Engineer: The target is the pyocin activator protein PrtN from Pseudomonadota, and the binder is a nanobody against a mostly helical site on it.

Target sequence: MSTPPDPTLAAALERELFARFGPLLGGDDLWGALGYPSMEAFRQALARNQLPVPVFPLPHRRGKFALVKDVAQWLAACRATATRPTPYSCLP

Starting nanobody: EVQVVESGGGLVQPGGSLRLSCAASGFTSSSFFRAMAWYRQAPGNQHERVAIIDFLDPPEYRDSVKGRFTISRDNAKNTGYLQMNSLKSEDTAVYYCATGHLLALADSDDLPYWGQGTQVTVSS

In silico complex, binder last:
């Protein structure tokens, strides 16, 4: 039986990430959170539409951003998949 | 280029202490989302994870080292540590620091980026 993402884990992750980053992740925090070792790796994935969360620009700010809420839900989902017998990697 | 370098190993008598250090460089992404772990390998044996730390969970330890070893890290310096107290002869091994994204353990017991190891010898 598949285990869905634990909503308590997603909420705890969101609180932790929000406390450290606010509502948004950008820059090296963003591609670090998504498992990319560098900006270049992140930019290649973005260009190929391969990112696991919505990523968007903001007016008058350089670069791309993601919502902490979306990243927390993705991390929680990947953690839940890791406890299943079927191997699946969320990392690029 | 990512590099991981351990230091702090040496020869110590039973009951003694050592502090191992781990310095990671070459990442251009934030270290906040990376886990850091210490592994050890004695000759003729498979390596084993002795301790791991990330932002999500309390540090975890192999049962044989609980209460004696303490893992910690300083994210601002991209540096990790293993404080080893009450050392025993069975702790003799090469100790490796490893790091990688906290989710890397979803499909392996091993983190992907490893140092070259530092020898710890506990002997009278």
């Amino acid at each position: 039986m598949s285990t869905p993402p634990d909503p308590t884990l997603a909420a705890a992750l969101e609180r932790e990430l929000f406390a450290r980053f606010g509502p948004l992740l950008g820059g090296d925090d963003l591609w670090g959170a998504l498992g990319y070792p560098s900006m270049e790796a992140f930019r290649q994935a973005l260009a190929r539409n391969q990112l696991p969360v919505p990523v968007f620009p903001l007016p008058h700010r350089r670069g791309k951003f993601a919502l902490v809420k979306d990243v927390a839900q993705w991390l929680a989902a990947c953690r839940a998949t890791a406890t299943r017998p079927t191997p699946y990697s969320c990392l690029p | 280029e990512v590099q991981v370098v351990e230091s702090g190993g040496g020869l110590v008598q039973p009951g003694g202490s050592l502090r191992l250090s781990c310095a990671a460089s070459g990442f251009t992404s934030s270290s906040f989302f990376r886990a850091m772990a210490w592994y050890r390998q004695a000759p003729g044996n498979q390596h084993e994870r002795v301790a791991i730390i990330d932002f999500l969970d309390p540090p975890e330890y192999r049962d044989s080292v609980k209460g004696r070893f303490t893992i910690s890290r300083d994210n601002a310096k991209n540096t990790g540590y293993l404080q080893m107290n009450s050392l025993k002869s069975e702790d003799t091994a090469v100790y490796y620091c490893a790091t990688g994204h906290l989710l890397a353990l979803a499909d392996s017991d091993d983190l992907p980026y490893w140092g070259q190891g530092t020898q710890v010898t506990v002997s009278s």

What is the site like?

Analyst: The target's helices present hydrophobic residues such as L13, L17, F21, W74 and L75 among the charged R20, D28, D29 and R79. Loops around P37 and L91 complete the site. Every structure and outcome here is computed, and none is measured. Numbering runs sequentially along each chain, without an antibody scheme.

Engineer: Each mutant is built on, and compared with, the best design so far, the reference, beginning with the starting nanobody. In CDR1, T28 hydrogen-bonds to the backbone of target P37, and in CDR2, D57 forms a salt bridge with target R79. How does T28A with D57R alter the interaction?

Analyst: The predicted interaction is greatly diminished, with no reliable binding geometry. Arginine would face another positive charge and alanine lacks threonine's hydroxyl, so either substitution could be responsible.

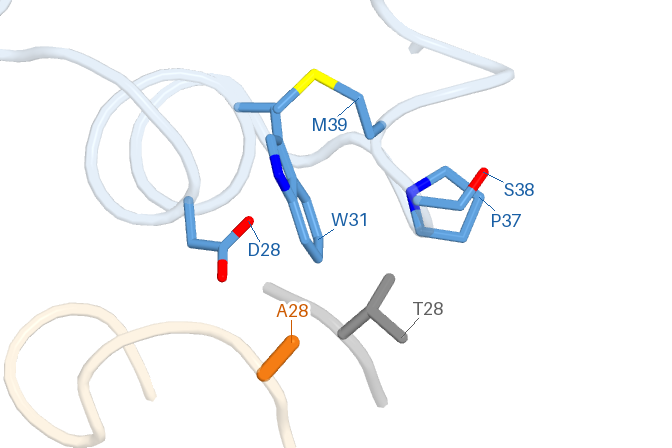
T28A near target D28, W31 and P37, with the old side chain gray, the new one orange and target residues blue. The close-ups each come from a single predicted structure, whose polar contacts are dashed; the text counts only contacts that most of the models share.

Engineer: Binder D57 pairs with target R79, and A106 in CDR3 rests against target A82. Should I expect D57N with A106S to leave binding intact, or change it?

Analyst: Expect a change for the worse. The mutant cannot be placed with confidence. Losing the charge opposite R79 is a plausible cause, though serine also makes a small nonpolar contact more polar.

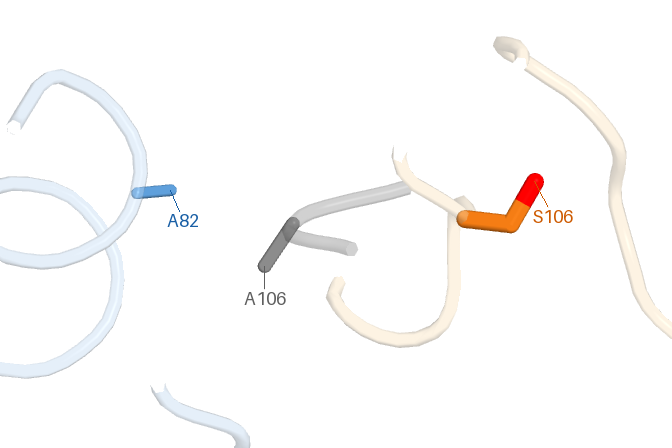
A106S beside target A82, with the mutant laid onto the earlier design's pose.

Engineer: F32 in CDR1 lies against target L17, R20 and F21, while D107 in CDR3 hydrogen-bonds to target S89. Predict the effect of F32P with D107S on complex formation.

Analyst: It is predicted to be strongly disfavoured, and no dependable pose emerges. Proline removes the aromatic ring and may distort the loop, but its effect isn't separated from that of D107S.

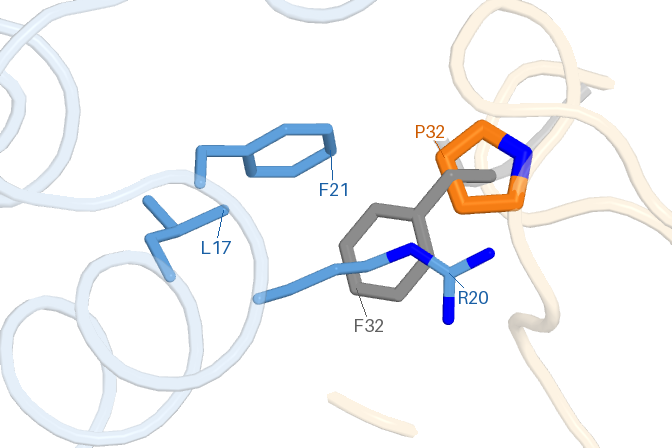
F32P with target L17, R20 and F21.

Engineer: What would you expect from D107N alone, at the binder residue that hydrogen-bonds to target S89?

Analyst: Expect roughly unchanged binding, so the reference stays. Asparagine only grazes S89, which suggests that neither the aspartate's charge nor its hydrogen bond is essential.

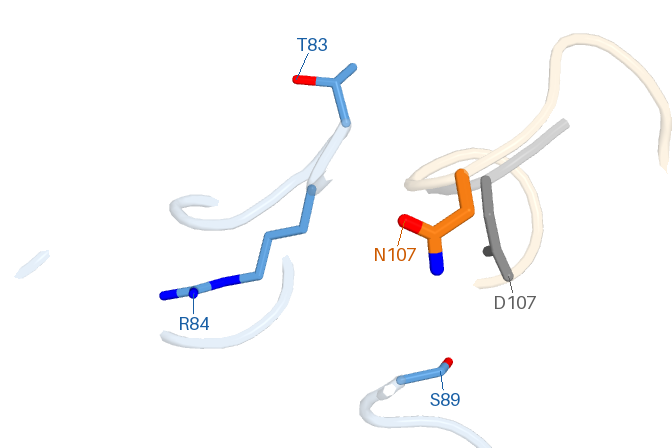
D107N near target T83, R84 and S89.

Engineer: L103 in CDR3 nestles among target W74, L75, C78 and L91, and binder F32 covers target L17, R20 and F21. Is F32S with L103F an improvement over the reference?

Analyst: No, it's a large predicted step backward, without a trustworthy pose. Serine would leave a hydrophobic patch uncovered, and phenylalanine may crowd the space that leucine fills. Either or both could matter.

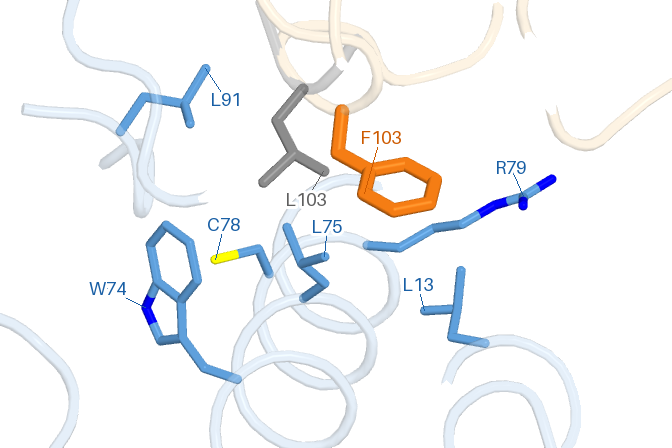
L103F among target W74, L75, C78 and L91.

Engineer: S30 in CDR1 sits against target D28 and D29, hydrogen-bonding backbone to backbone with D28 and also bonding to D29. L56 in CDR2 touches target L13. How does S30N with L56Q alter the interaction?

Analyst: It is sharply diminished in the prediction, and the binder's placement is uncertain. Asparagine may be too large for serine's spot, while glutamine brings a polar group to a hydrophobic contact.

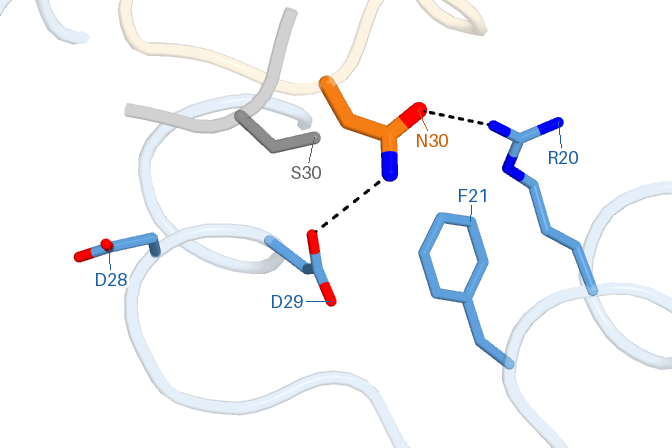
S30N near target R20, F21, D28 and D29.

Engineer: Binder S29 touches target W31 and hydrogen-bonds to the backbone of target Y36, while S30 holds target D28 and D29. Would S29F with S30N leave binding intact?

Analyst: It is predicted to change it for the worse, and the pose shifts. F29 meets target G32, while N30 hydrogen-bonds to target R20 and touches F21. Binder F32 gains target E16, and binder D54 forms a salt bridge with target R79. However, binder F33 loses target G32, binder F55 loses target L17, and binder H101 loses its bond to the target's A33 backbone. The larger side chains seem to force a poorer fit.

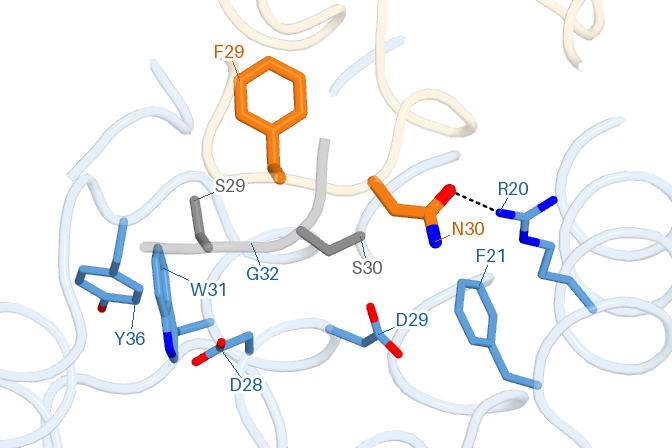
S30N and S29F with target R20, F21, D28, D29, W31 and G32.

Engineer: Binder T28 bonds to the target's P37 backbone, and L103 sits by target W74, L75, C78 and L91. Predict how T28S with L103M affects complex formation.

Analyst: It is predicted to be heavily disfavoured, with no settled pose. Both substitutions keep the general chemistry but remove a branch, so shape may matter at one or both positions.

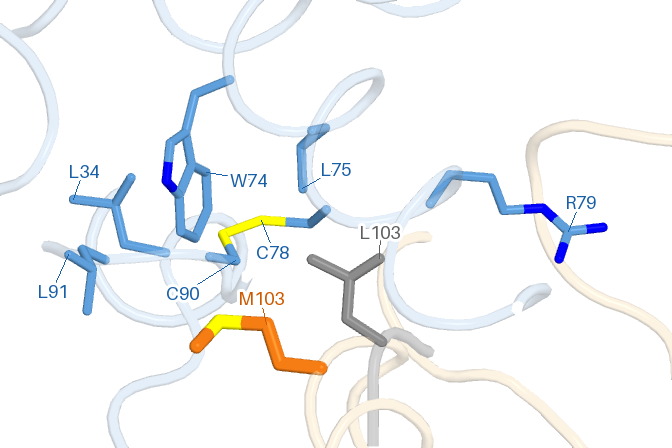
L103M among target W74, L75, C78 and L91.

Engineer: What would you expect from L103I alone, in that same hydrophobic pocket?

Analyst: Expect weaker binding, likely. Isoleucine keeps target W74 and C78 and gains C90, but loses L75 and L91. Binder F33 picks up target L75, and binder H101 trades packing with target L91 for A33. Since the side chains are isomers, the pocket apparently prefers leucine's shape.

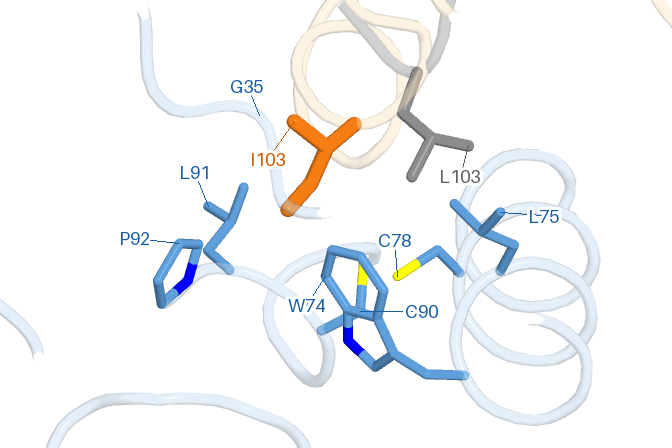
L103I with target W74, L75, C78, C90 and L91.

Engineer: Binder S30 hydrogen-bonds to the target's acidic D28 and D29. Is S30R an improvement over the reference?

Analyst: No, it's a major predicted step backward, and no convincing complex appears. Arginine offers a complementary charge, but its length probably prevents serine's close approach.

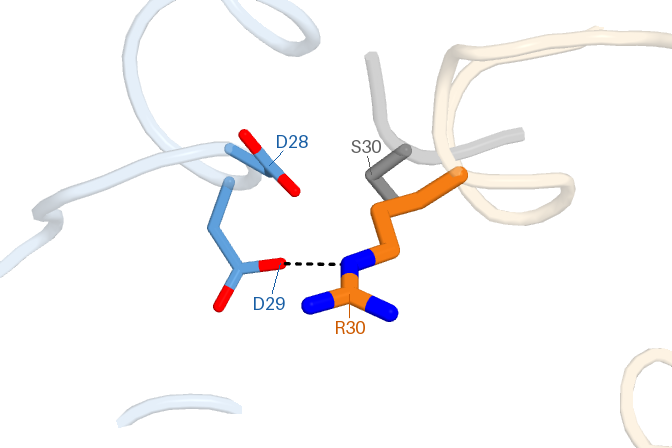
S30R beside target D28 and D29.

Engineer: How does S30Y, facing the same aspartates, alter the interaction?

Analyst: The modelled interaction is greatly diminished, again without a reliable pose. Tyrosine keeps a hydroxyl but carries it on a bulky ring. Together with the arginine and asparagine mutants, this suggests that the position needs a small residue.

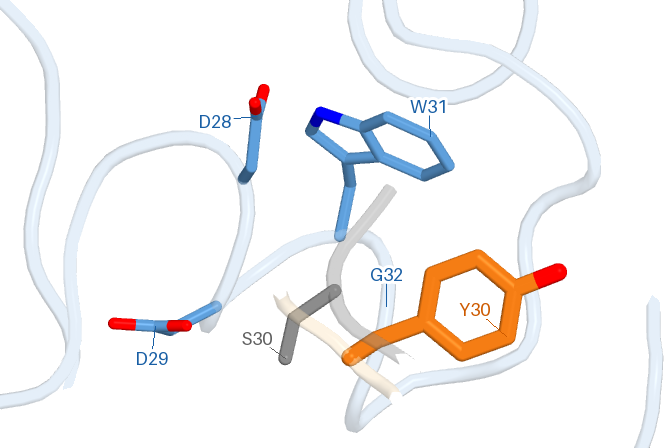
S30Y near target D28, D29, W31 and G32.

Engineer: Binder S29 contacts target W31 and the Y36 backbone, whereas L102 in CDR3 has no consistent target partner. Should I expect S29F with L102F to change binding?

Analyst: Yes, expect it to be much worse, with no well-defined pose. Both mutants carrying S29F fare poorly, hinting that a ring fits badly there, but neither isolates that substitution.

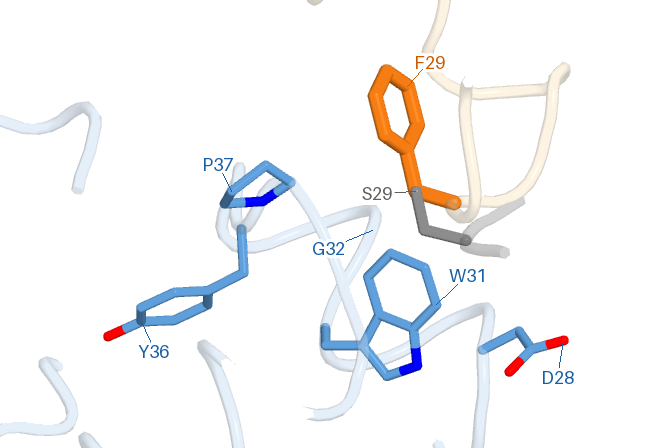
S29F near target W31, G32 and Y36.

Engineer: Binder L56 touches target L13, and D107 bonds to target S89. Predict the effect of L56I with D107Q on complex formation.

Analyst: It is predicted to be favoured, and this mutant becomes the reference. I56 keeps L13 and adds target R79, while Q107 both bonds to S89 and lies against it. Binder D54 also gains a salt bridge with R79. Isoleucine's shape may settle CDR2 around that arginine, and glutamine's reach may suit the target loop, but neither can be credited alone.

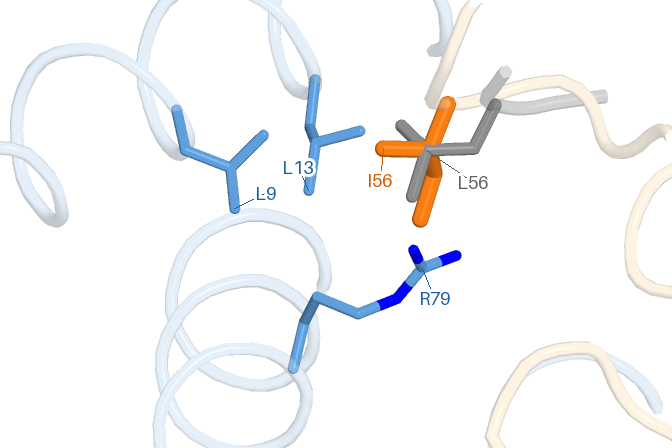
L56I with target L9, L13 and R79.

Engineer: Binder I56 now lies against target L13 and R79. H101 in CDR3 bonds to the backbone of target G32 and A33 and touches G35 and L91. What would you expect from I56Y with H101I?

Analyst: Expect far weaker binding, probably, and no clear docking position. Isoleucine's side chain cannot replace histidine's hydrogen bonds, and tyrosine may be too bulky at 56.

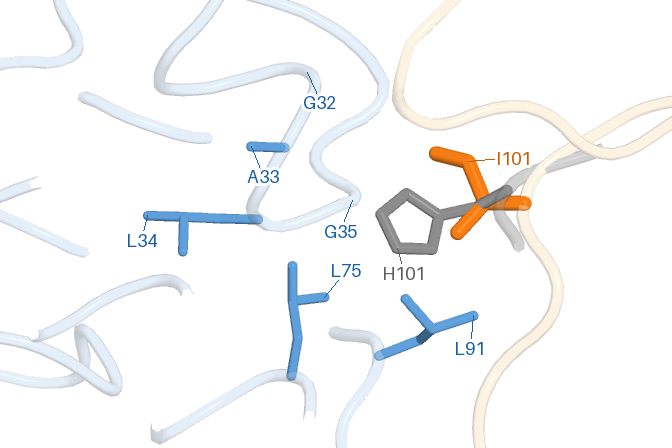
H101I near target G32, A33, G35 and L91, with the mutant laid onto the earlier design's pose.

Engineer: F33 in CDR1 contacts target L17, F21, L25, G32 and A33. Is F33W an improvement over the reference?

Analyst: Yes, a predicted improvement, and it joins L56I and D107Q in the reference. Tryptophan keeps those contacts and also touches and hydrogen-bonds to target D29. Binder T28 gains a bond to the target's P37 backbone. The indole probably suits a hydrophobic patch with an acidic edge, offering both a broad ring and an NH donor.

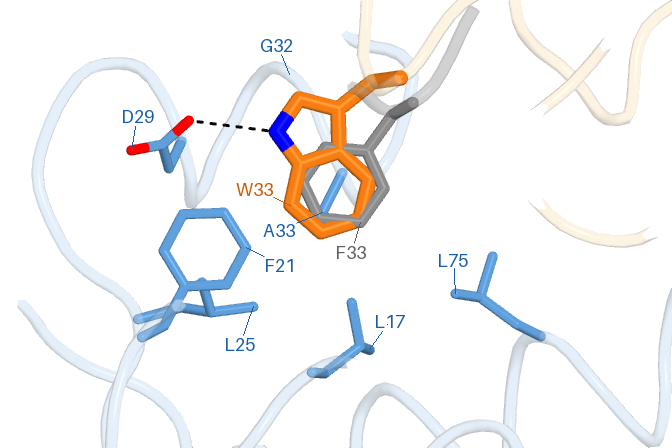
F33W among target L17, F21, L25, D29, G32 and A33.

Engineer: Binder I56 touches target L13 and R79, and D57 forms a salt bridge with that arginine. How does I56V with D57K alter the interaction?

Analyst: The computed interaction is greatly diminished. Valine touches target L9 and L13 but loses R79, and lysine puts a positive charge close to that arginine. Binder W33 and Q107 lose their bonds to target D29 and S89, and binder A106 leaves target A82. Repulsion is a likely contributor, consistent with the D57R mutant, though position 57 is never changed alone.

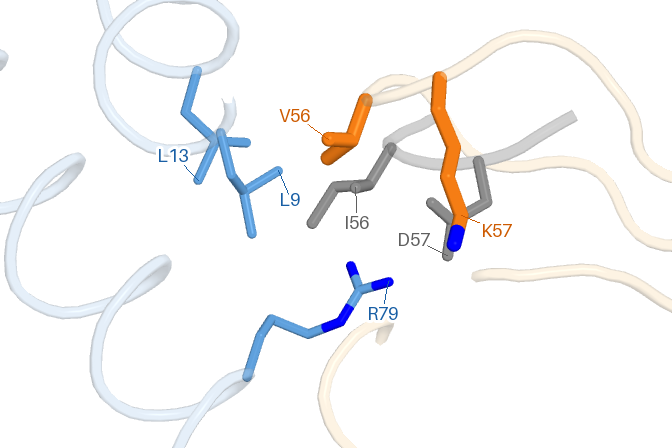
I56V and D57K with target L9, L13 and R79.

Engineer: Should I expect I56N alone, at the contact with target L13 and R79, to leave binding intact?

Analyst: No, expect a large change for the worse, with no credible pose. Asparagine is similar in size but polar, so it probably pairs poorly with L13 and the nonpolar stem of R79.

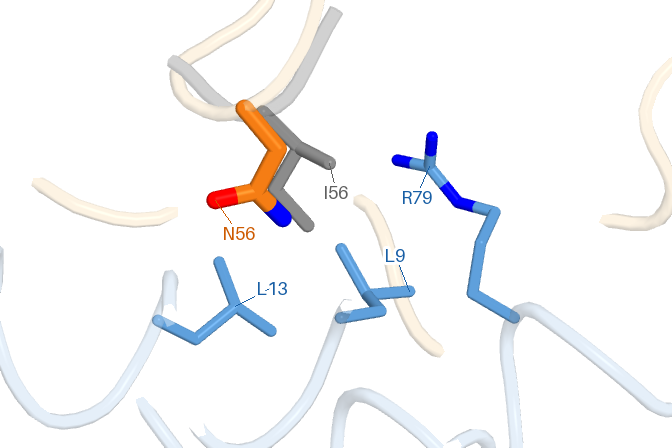
I56N near target L9, L13 and R79, with the mutant laid onto the earlier design's pose.

Engineer: Binder F32 covers target L17, R20 and F21. Predict the effect of F32L on complex formation.

Analyst: It is predicted to be strongly disfavoured. Leucine keeps R20 and F21 but loses L17, and the neighbouring binder W33 loses both its packing and its bond with target D29. Hydrophobicity alone seems insufficient: the ring may span the patch and help position W33.

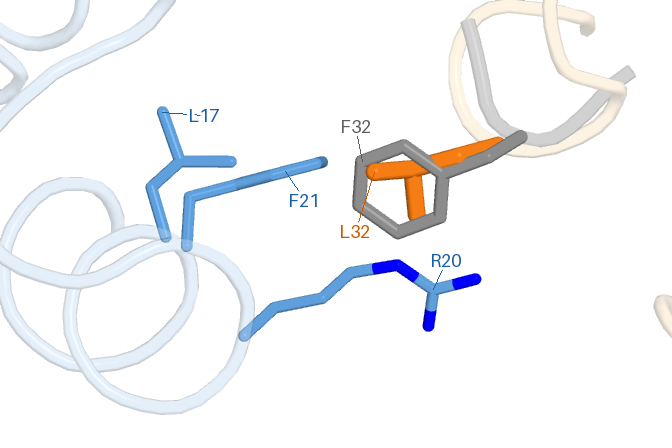
F32L with target L17, R20 and F21.

Engineer: Which design comes out best overall?

Analyst: The one carrying F33W, L56I and D107Q. It is predicted to bind far better than the starting nanobody, with moderate confidence in its modelled interface.

Its sequence is: EVQVVESGGGLVQPGGSLRLSCAASGFTSSSFWRAMAWYRQAPGNQHERVAIIDFIDPPEYRDSVKGRFTISRDNAKNTGYLQMNSLKSEDTAVYYCATGHLLALAQSDDLPYWGQGTQVTVSS

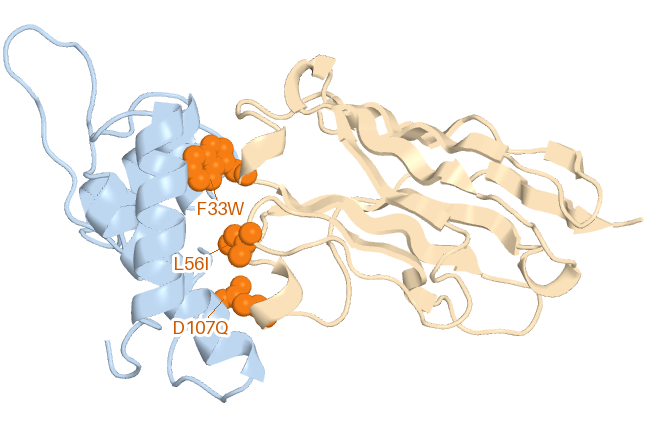
The whole final complex, with the target pale blue, the binder pale orange and the side chains that differ from the start as orange spheres.

Engineer: What does this target want from a binder?

Analyst: In CDR1, the predictions favour aromatic rings over target L17 and F21: phenylalanine at 32, and tryptophan at 33, which also bonds to target D29. T28 holds the target's P37 backbone. They also favour keeping the small serines at 29 and 30, although neither is among the final design's steady contacts.

In CDR2, they favour hydrophobic F55 and I56 against target L13, with acidic D54 and D57 pairing with target R79. The case for 54 and 55 rests on contacts alone.

In CDR3, they favour H101 bonding to the backbone of target G32 and A33, and leucine at 103 in the pocket by target W74 and L75. Binder L102 bonds through its backbone to target R79, and A106 touches target A82. Position 107 accepts a neutral amide, with glutamine reaching target S89 and the backbone of C90 and L91.

The predictions argue against bulk at 30, losing the ring at 32, a polar side chain at 56 and reshaping the leucine at 103. From paired substitutions only, they also argue against a ring at 29, a positive charge at 57 and losing the hydrogen bonds at 101.